The target is a DUF6455 family protein from Paracoccaceae.

Target sequence: MTEQSGLHQGRPIRLGPVMPHVWKVKRMAKANSVDLSAALQAGALSVDDWARMVTRCRGCQWVDGCATWLDRTEKADHAPEACLNRDALARLRAEDPA

Starting nanobody, numbered sequentially along its chain: QVQLVESGGGLVQAGGSLRLSCAASGYLSDDTIVGWFRQAPGKEREGVAAMLLGADSPLYADSVKGRFTISRDKGKNTVYLQMDSLKPEDTATYYCAADKDGRPGTDPDQWGQGTQVTVSS

Computed backbone of the complex, before any changes:
């Protein structure tokens, strides 16, 4: 059975601009007590994984909710359920580099 | 306070190369992102490249990926933008920008004065 990828042909794929989402991922990581630079330096996060986190954020359909959440939240135990990086941030938090 | 000063702009023919420098005065933490932005007349300013300083982790806008390279000196106070395969549509004022860790919002809050890049056909 072939995949039905043609179902997206008439629907534009829209990613947000890279740079605001770079800062959004940084801000979300900080709210979840994840140090991105330390994770990259320790190898817990690869450069490719970091780029994927930003691209994932660029595809987010919850942009206004994310902005509101970030405005209200300095620190949290988890990223919000709607955040596409929730699982990645949870893994990085659990693997805190030594 | 951090002050950012760009240099290296100029006039270049299409297909050519330029290297921009962003010299920072003052302390930037490892969790700082430094970015390059550009603005052409009549257009909104757009980000083209960024780097998380502590990990040398570059990211690029789709329009410049494969042609531009962001890098920095080991001393961490100078960030570069190597621009290769330049096109006339790359003509703009280029700005270096940064924010500090812990700042609210999603925008840089320290900006340079800009350096002009003009690419002729």
């Amino acid at each position: 059975m072939t995949e039905q990828s043609g179902l997206h042909q008439g629907r534009p794929i829209r990613l947000g601009p890279v740079m605001p989402h770079v800062w959004k991922v940084k801000r979300m990581a900080k709210a979840n007590s994840v140090d991105l630079s330390a994770a990259l330096q320790a190898g817990a996060l690869s450069v490719d994984d970091w780029a994927r986190m930003v691209t994932r954020c660029r595809g987010c359909q919850w942009v206004d909710g994310c902005a509101t959440w970030l405005d209200r939240t300095e620190k949290a135990d988890h990223a919000p359920e709607a955040c596409l990086n929730r699982d990645a941030l949870a893994r990085l938090r659990a693997e805190d580099p030594a | 306070q951090v002050q950012l000063v760009e240099s290296g702009g100029g006039l270049v023919q299409a297909g050519g190369s330029l290297r921009l420098s962003c010299a920072a005065s003052g302390y930037l933490s490892d969790d700082t992102i430094v970015g390059w932005f550009r603005q052409a007349p009549g257009k909104e300013r757009e980000g083209v490249a960024a780097m998380l300083l502590g990990a040398d982790s570059p990211l690029y806008a789709d329009s410049v990926k494969g042609r531009f390279t962001i890098s920095r000196d080991k001393g961490k106070n100078t960030v570069y933008l190597q621009m290769d395969s330049l096109k006339p549509e790359d003509t703009a004022t280029y700005y270096c920008a940064a924010d500090k860790d812990g700042r609210p919002g999603t925008d840089p809050d320290q900006w340079g004065q800009g350096t002009q890049v003009t690419v002729s056909s």

All structures and binding effects here were computed rather than measured, and may be mistaken.

The first step swapped the binder's Ala50 to Lys and Leu52 to Asn, and predicted affinity fell sharply. In CDR2, Ala50 had rested against target Met19, and Leu52 against target Leu36 and Ser37. The variant could not be placed reliably, perhaps because charged and polar groups suited these largely nonpolar sites poorly. The starting nanobody remained the working design.

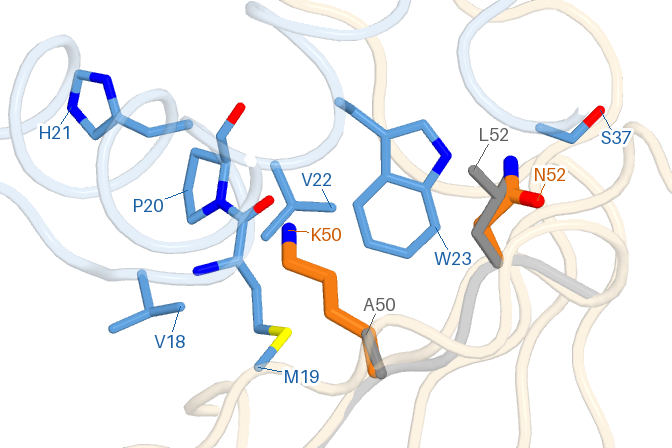
Ala50 to Lys and Leu52 to Asn, laid onto the earlier pose, with old side chains gray, new ones orange and target residues, including Met19, Trp23 and Ser37, blue. In every panel, a dashed line is a polar contact in that particular model; a bond that most other predictions lack is treated as absent in the text.

Swapping Thr32 to Asp in CDR1 was predicted to destabilize binding. Threonine had grazed target Lys26, whereas aspartate found no lasting partner. Although CDR3 gained contacts with target Arg27 and Ala67, the binder's Asp99 lost its salt bridge to Lys26, a possible source of the penalty.

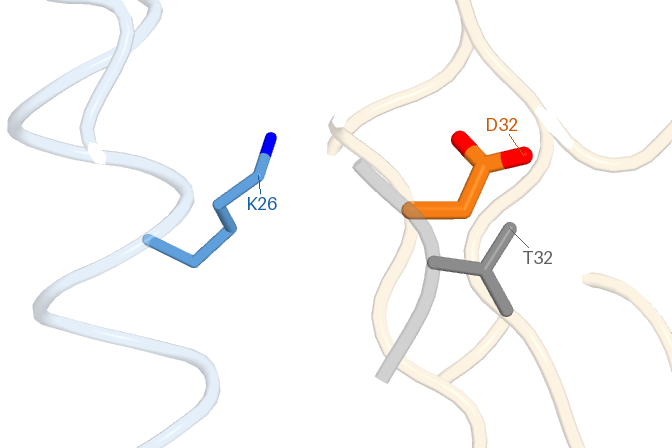
Thr32 to Asp beside target Lys26.

With Asp99 to Ser and Gly102 to Leu, both in CDR3, the modelled hold was looser than the working design's. Leu102 lay against target Trp23 and Arg27 and made a backbone hydrogen bond to the latter. That apparently did not repay the losses, as Ser99 barely reached Trp23 and had no charge to pair with target Lys26.

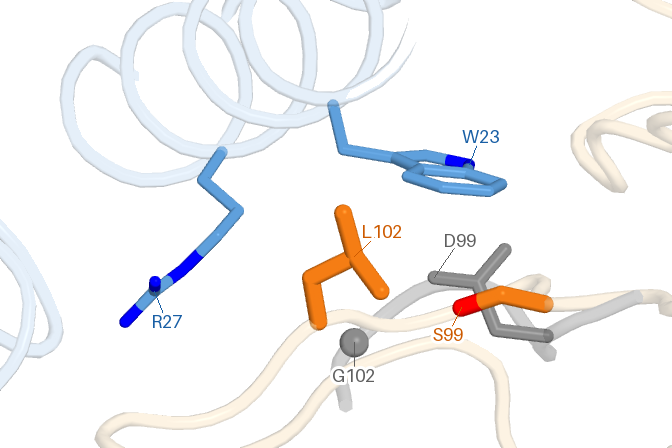
Asp99 to Ser and Gly102 to Leu near target Trp23 and Arg27, with the old binder laid onto the new pose.

After Leu52 to Ser and Ala55 to Gln, predicted affinity was greatly reduced. The original CDR2 pair had covered target Leu36, Ser37 and Leu40, and no dependable binding arrangement emerged for the variant. Polar groups facing two leucines may have been costly, though neither swap could be blamed alone.

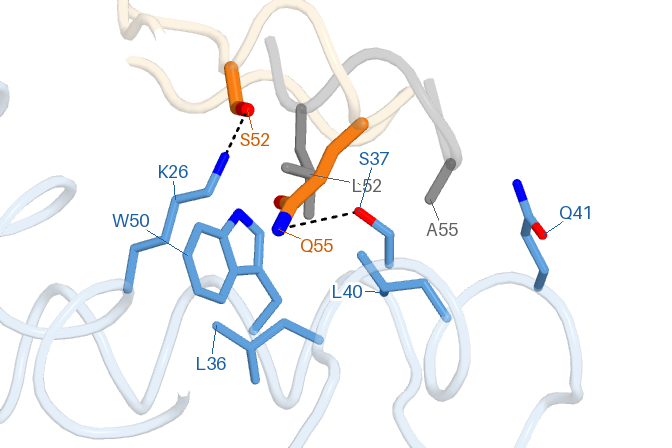
Leu52 to Ser and Ala55 to Gln with target Leu36, Ser37, Leu40 and Gln41.

The next step combined Asp99 to Asn with Gly102 to Val, and the computed effect was destabilizing. Asparagine, similar in shape to aspartate but neutral, kept the contact with target Trp23 and lost the salt bridge to target Lys26. Val102 held nothing steadily, and the binder shifted, its framework Phe37 leaving Trp23.

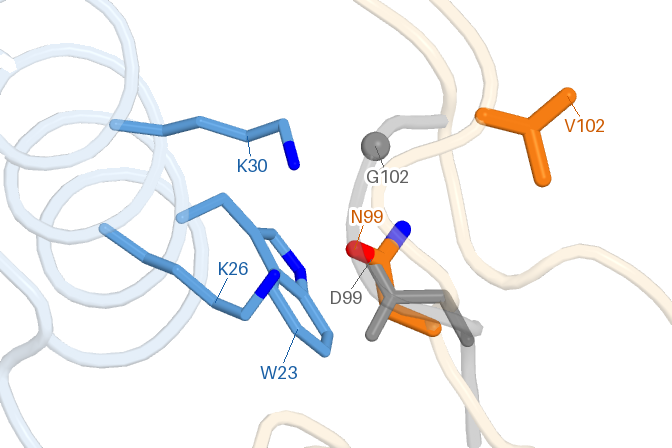
Asp99 to Asn and Gly102 to Val with target Trp23, Lys26 and Lys30.

Judged against the working design, Pro58 to Ala gave a firmer predicted hold. Proline had made no steady contact, and alanine only brushed target Val47 and Trp50. The gains lay nearby in CDR2, where the Ala55 backbone hydrogen-bonded to target Ser37 and Ser57 settled against Trp50. Removing the rigid proline ring probably let the loop fit more closely. This variant became the working design.

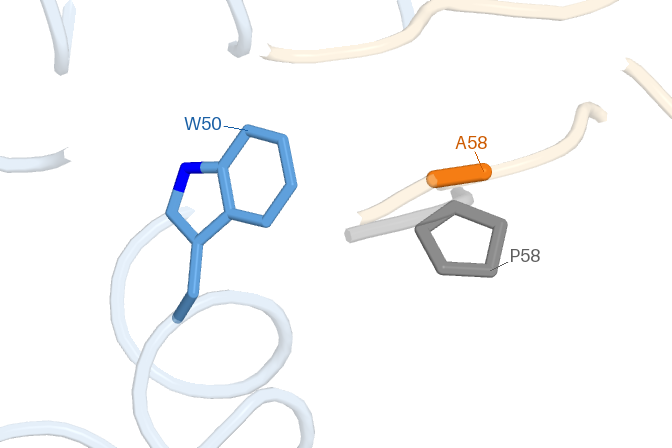
Pro58 to Ala beside target Trp50.

Predicted affinity dropped after Gly35 to Trp in CDR1 and Leu59 to Ile in CDR2. The new indole reached target Met19, Val22 and Trp23, while position 59 traded target Ala51 for Val22. However, the binder moved, its Ile33 losing Val22 and Trp23 and its Phe37 losing Trp23. The added bulk may have displaced existing packing.

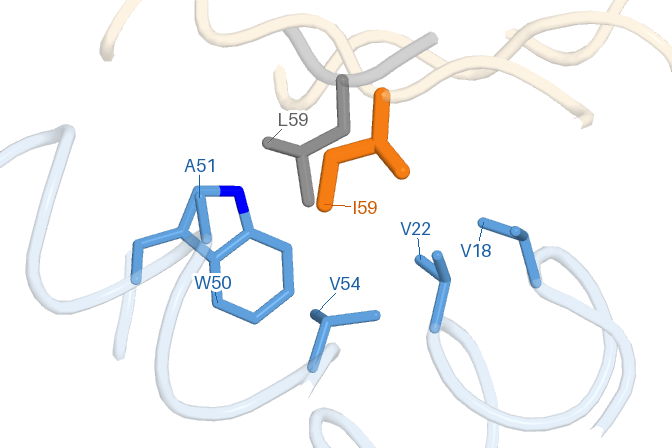
Leu59 to Ile among target Val22, Trp50, Ala51 and Val54.

Leu52 to Ala with Asp99 to Gly was modelled as strongly destabilizing for binding. Alanine retained target Trp50 but fell short of Leu36 and Ser37, and glycine gave up both target Trp23 and the Lys26 salt bridge. Trimming both side chains probably weakened two parts of the interface at once.

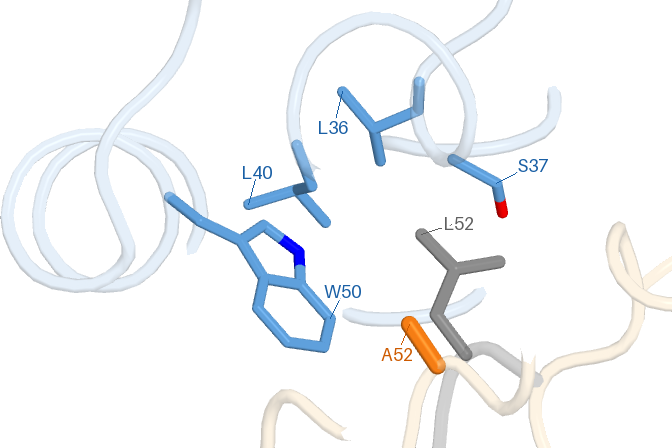
Leu52 to Ala with target Leu36, Ser37, Leu40 and Trp50.

Thr32 to Tyr loosened the expected hold. Like aspartate before it, tyrosine made no steady contact, and the salt bridge from binder Asp99 to target Lys26 disappeared. The binder's Arg103 also approached the similarly charged target Arg27. Two such different replacements faring alike suggested that threonine helped shape the binding loops.

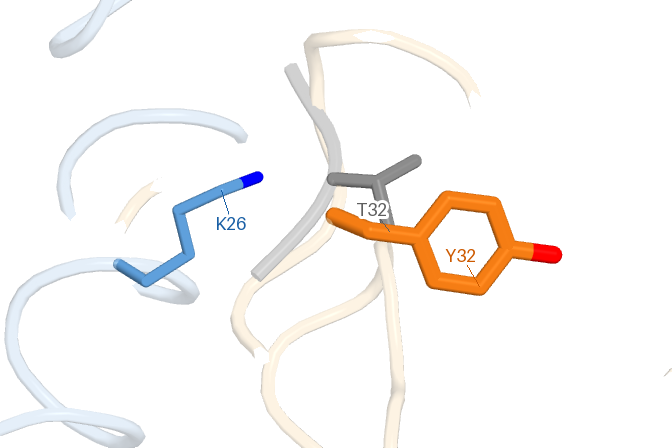
Thr32 to Tyr beside target Lys26.

Predicted affinity was essentially unchanged after Asp31 to Gln in CDR1 and Pro104 to Asp in CDR3. Gln31 lost a salt bridge to target Lys26 but kept the backbone hydrogen bond to it and leaned on target Asp35, plausibly an even exchange. Position 104 still only skimmed target Arg27. Neither swap was kept.

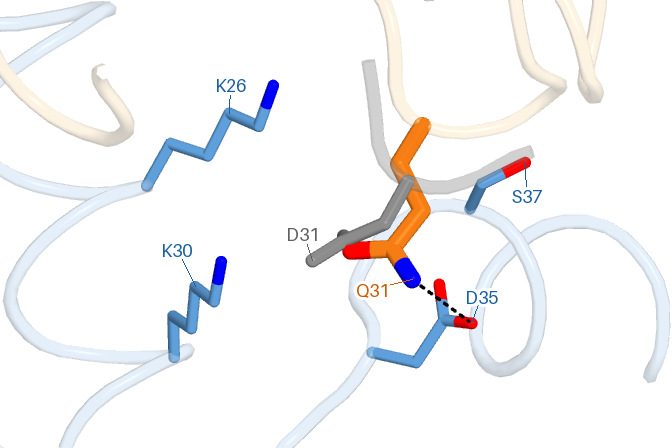
Asp31 to Gln with target Lys26, Lys30, Asp35 and Ser37.

For Gly105 to Glu with Thr106 to Glu, the computed verdict was destabilizing. Neither CDR3 glutamate found a stable partner, although their predecessors had lain near the target's positive Arg27 and Lys24. Threonine's packing against Lys24 vanished, as did that of binder Pro108 against target Trp23. Opposite charge alone seemed insufficient to replace a close fit.

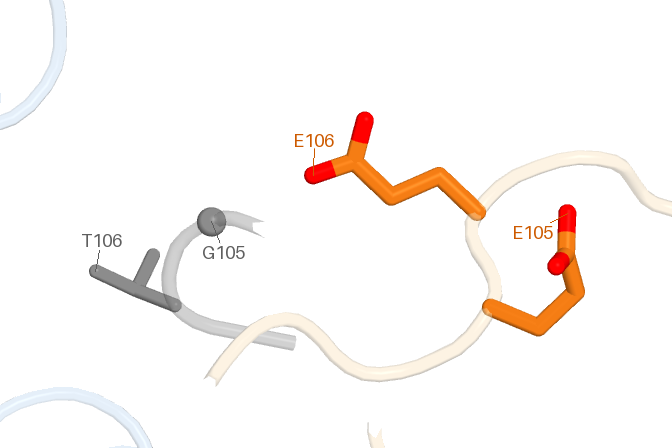
Gly105 to Glu and Thr106 to Glu, with the old binder laid onto the new pose and no target residue near enough to draw.

Ile33 to Val with Leu52 to Ser left the modelled hold about as firm as before. In CDR1, the shorter valine lost target Val22 and Lys26 but added a backbone hydrogen bond to target Trp23, while Ser52 kept only target Trp50. New packing of binder Ser57 against target Leu40, and binder Asp99 against Lys26, may have compensated. The pair was not carried forward.

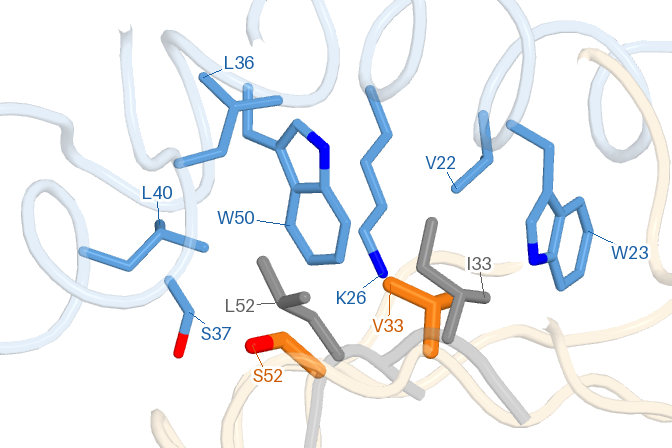
Ile33 to Val and Leu52 to Ser with target Val22, Trp23, Lys26, Leu36 and Trp50.

After Ile33 to Leu and Asp107 to Gly, predicted affinity improved. Leucine met the same target residues as isoleucine: Val22, Trp23 and Lys26. In CDR3, Asp107 had scarcely reached Trp23, whereas the glycine backbone hydrogen-bonded to target Arg27, perhaps helped by its flexibility. Binder Leu52 and Asp99 also closed onto Lys26, though the contacts gained earlier by Ala55 and Ser57 lapsed. Both swaps entered the working design.

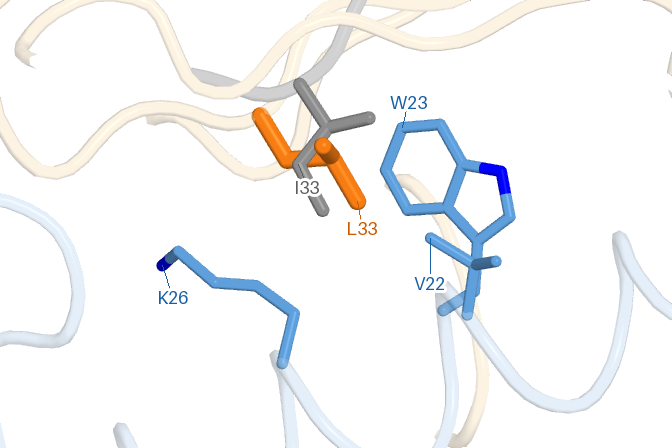
Ile33 to Leu with target Val22, Trp23 and Lys26.

The reverse swap alone, Leu33 to Ile, was predicted to destabilize binding, which showed that leucine itself contributed. Its three partners were unchanged, but the binder's Asp31, Leu52 and Asp99 lost packing against target Asp35, Lys26 and Arg27, respectively, while other contacts formed. Isoleucine branches nearer the backbone and may have seated the surrounding loops differently.

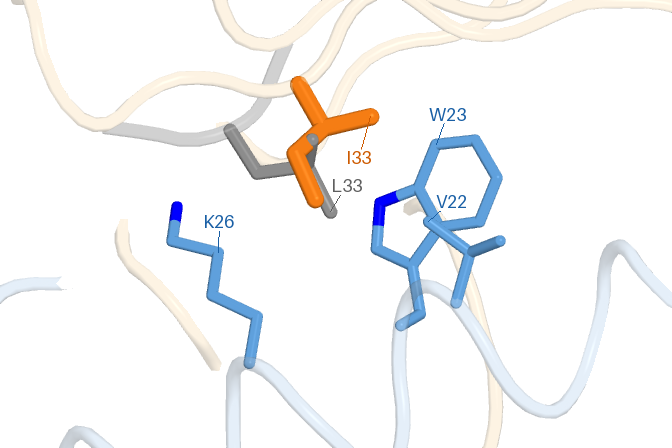
Leu33 to Ile with target Val22, Trp23 and Lys26.

Leu33 to Tyr made the computed hold far looser. Tyrosine kept all three partners and even reached target Trp50, yet binder Asp31 again parted from target Asp35, and binder Leu52 from target Lys26. The ring may have been too bulky, but the contacts did not explain so large a loss.

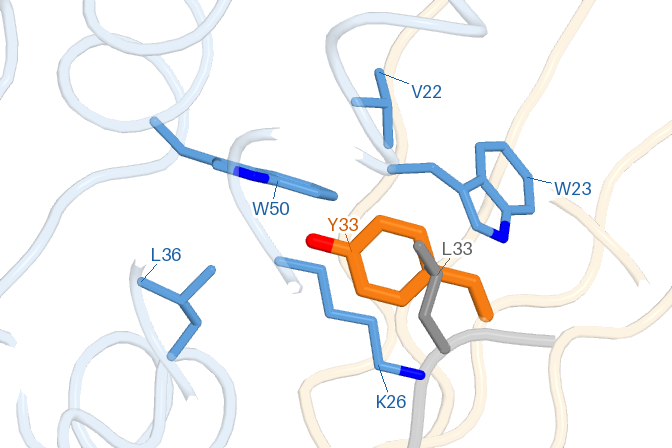
Leu33 to Tyr among target Val22, Trp23, Lys26, Leu36 and Trp50.

Predicted affinity rose after Leu52 to Ile and Pro104 to Lys. Leucine had by now been resting only on target Lys26, and isoleucine added target Leu36, Ser37 and Trp50. Binder Asp31 gained hydrogen bonds to the backbone of Leu36 and Ser37. These gains apparently outweighed losses in CDR3, where Lys104 gave up proline's packing against target Asp71, Thr73 and Glu74, and Asp99 lost its salt bridge. Both swaps were carried forward, their separate shares unknown.

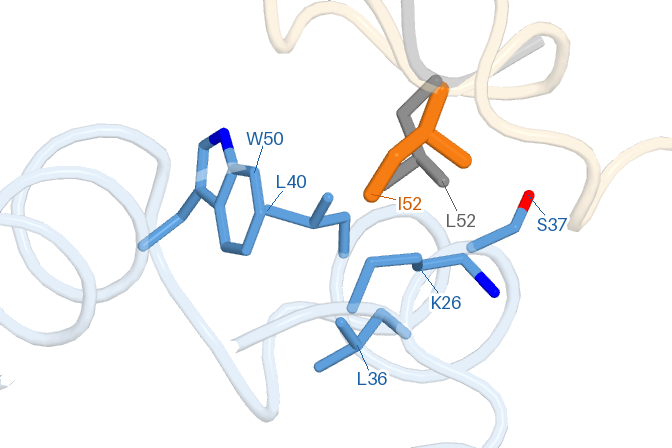
Leu52 to Ile with target Lys26, Leu36, Ser37 and Trp50.

Asp56 to Asn with Arg103 to Trp was computed to be destabilizing for binding. In CDR2, Asn56 let go of target Val47, and Ser57 lost a backbone hydrogen bond to target Trp50. In CDR3, tryptophan spread over target Arg27, Arg72, Thr73 and Glu74 but forfeited arginine's salt bridge to Glu74. An aromatic ring may have been a poor substitute for charge on this polar patch.

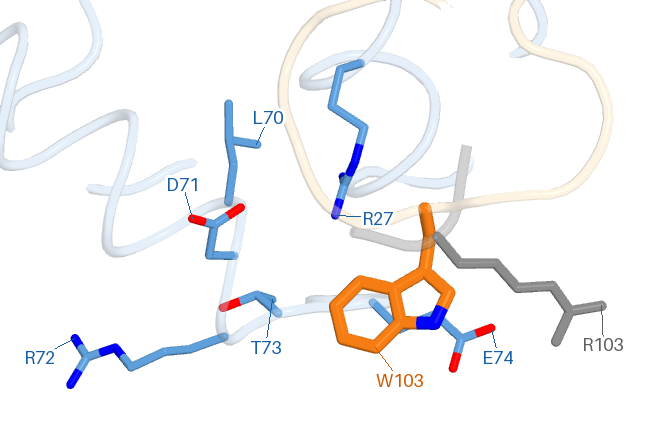
Arg103 to Trp with target Arg27, Arg72, Thr73 and Glu74.

With Asp56 to Glu and Ser57 to Pro, the predicted hold was neither clearly firmer nor looser. Glu56 lost target Val47, while proline replaced serine's backbone hydrogen bond with packing against target Leu40, Val47 and Trp50. Gains and losses seemed to cancel, and the working design stood.

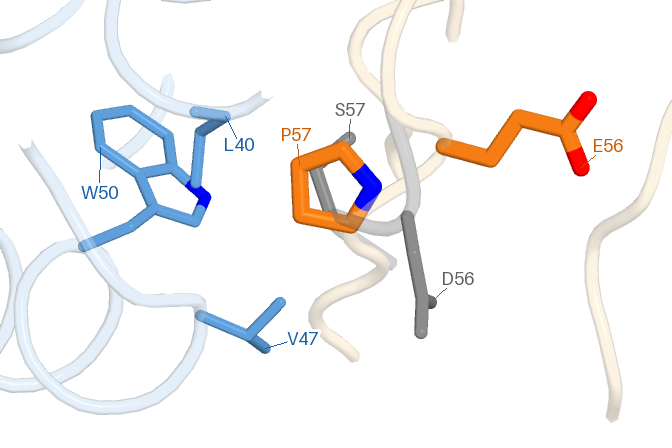
Asp56 to Glu and Ser57 to Pro with target Leu40, Val47 and Trp50.

Leu33 to Ile, now made alongside Ile52 and Lys104, greatly reduced predicted affinity. Isoleucine missed target Val22, and binder Asp31 lost its contact with target Asp35 and its hydrogen bonds to the target's Leu36 and Ser37 backbone. The salt bridge from binder Asp99 to target Lys26 returned without rescuing the variant. The swap probably cost more this time because more contacts depended on how CDR1 sat.

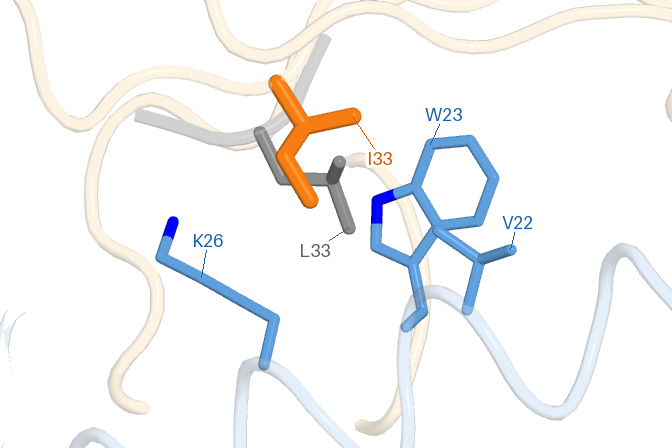
Leu33 to Ile beside target Val22, Trp23 and Lys26.

The best design overall carried Ile33 to Leu, Leu52 to Ile, Pro58 to Ala, Pro104 to Lys and Asp107 to Gly. It was predicted to bind far better than the starting nanobody, with a confidently modelled interface.

Final sequence: QVQLVESGGGLVQAGGSLRLSCAASGYLSDDTLVGWFRQAPGKEREGVAAMILGADSALYADSVKGRFTISRDKGKNTVYLQMDSLKPEDTATYYCAADKDGRKGTGPDQWGQGTQVTVSS

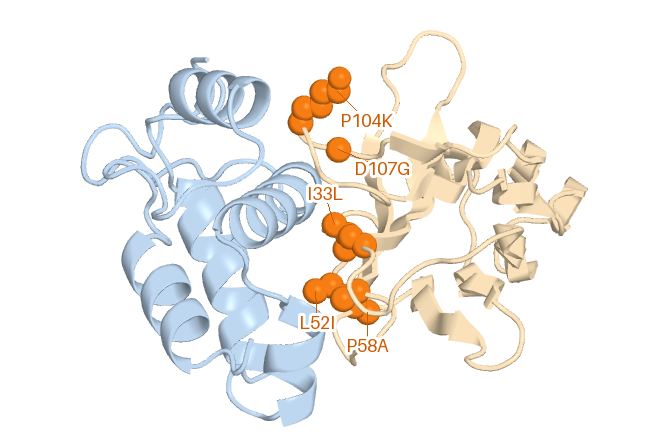
The final complex, with the target pale blue, the binder pale orange and side chains that differ from the start as orange spheres.

The predictions favored medium-sized aliphatic side chains against the target's helices. Binder Leu33 covered target Val22, Trp23 and Lys26, binder Ile52 spanned target Lys26, Leu36, Ser37 and Trp50, and binder Leu59 met target Val22, Trp50, Ala51 and Val54. The binder's Phe37, Asp99 and Pro108 completed the packing around Trp23. Polar contacts flanked this core, with binder Asp31 engaging Lys26 and the target backbone, binder Arg103 pairing with target Glu74, and the CDR3 backbone bonding to target Arg27. Alanine at 58 and threonine at 32 were preferred, probably for their effect on loop shape.

The predictions disfavored tyrosine or isoleucine in place of Leu33. Among paired swaps, they went against tryptophan at 35 or 103, glutamates at 105 and 106, and replacement of Asp99. Small or polar residues at 52 usually accompanied large losses, although serine was tolerated alongside Val33.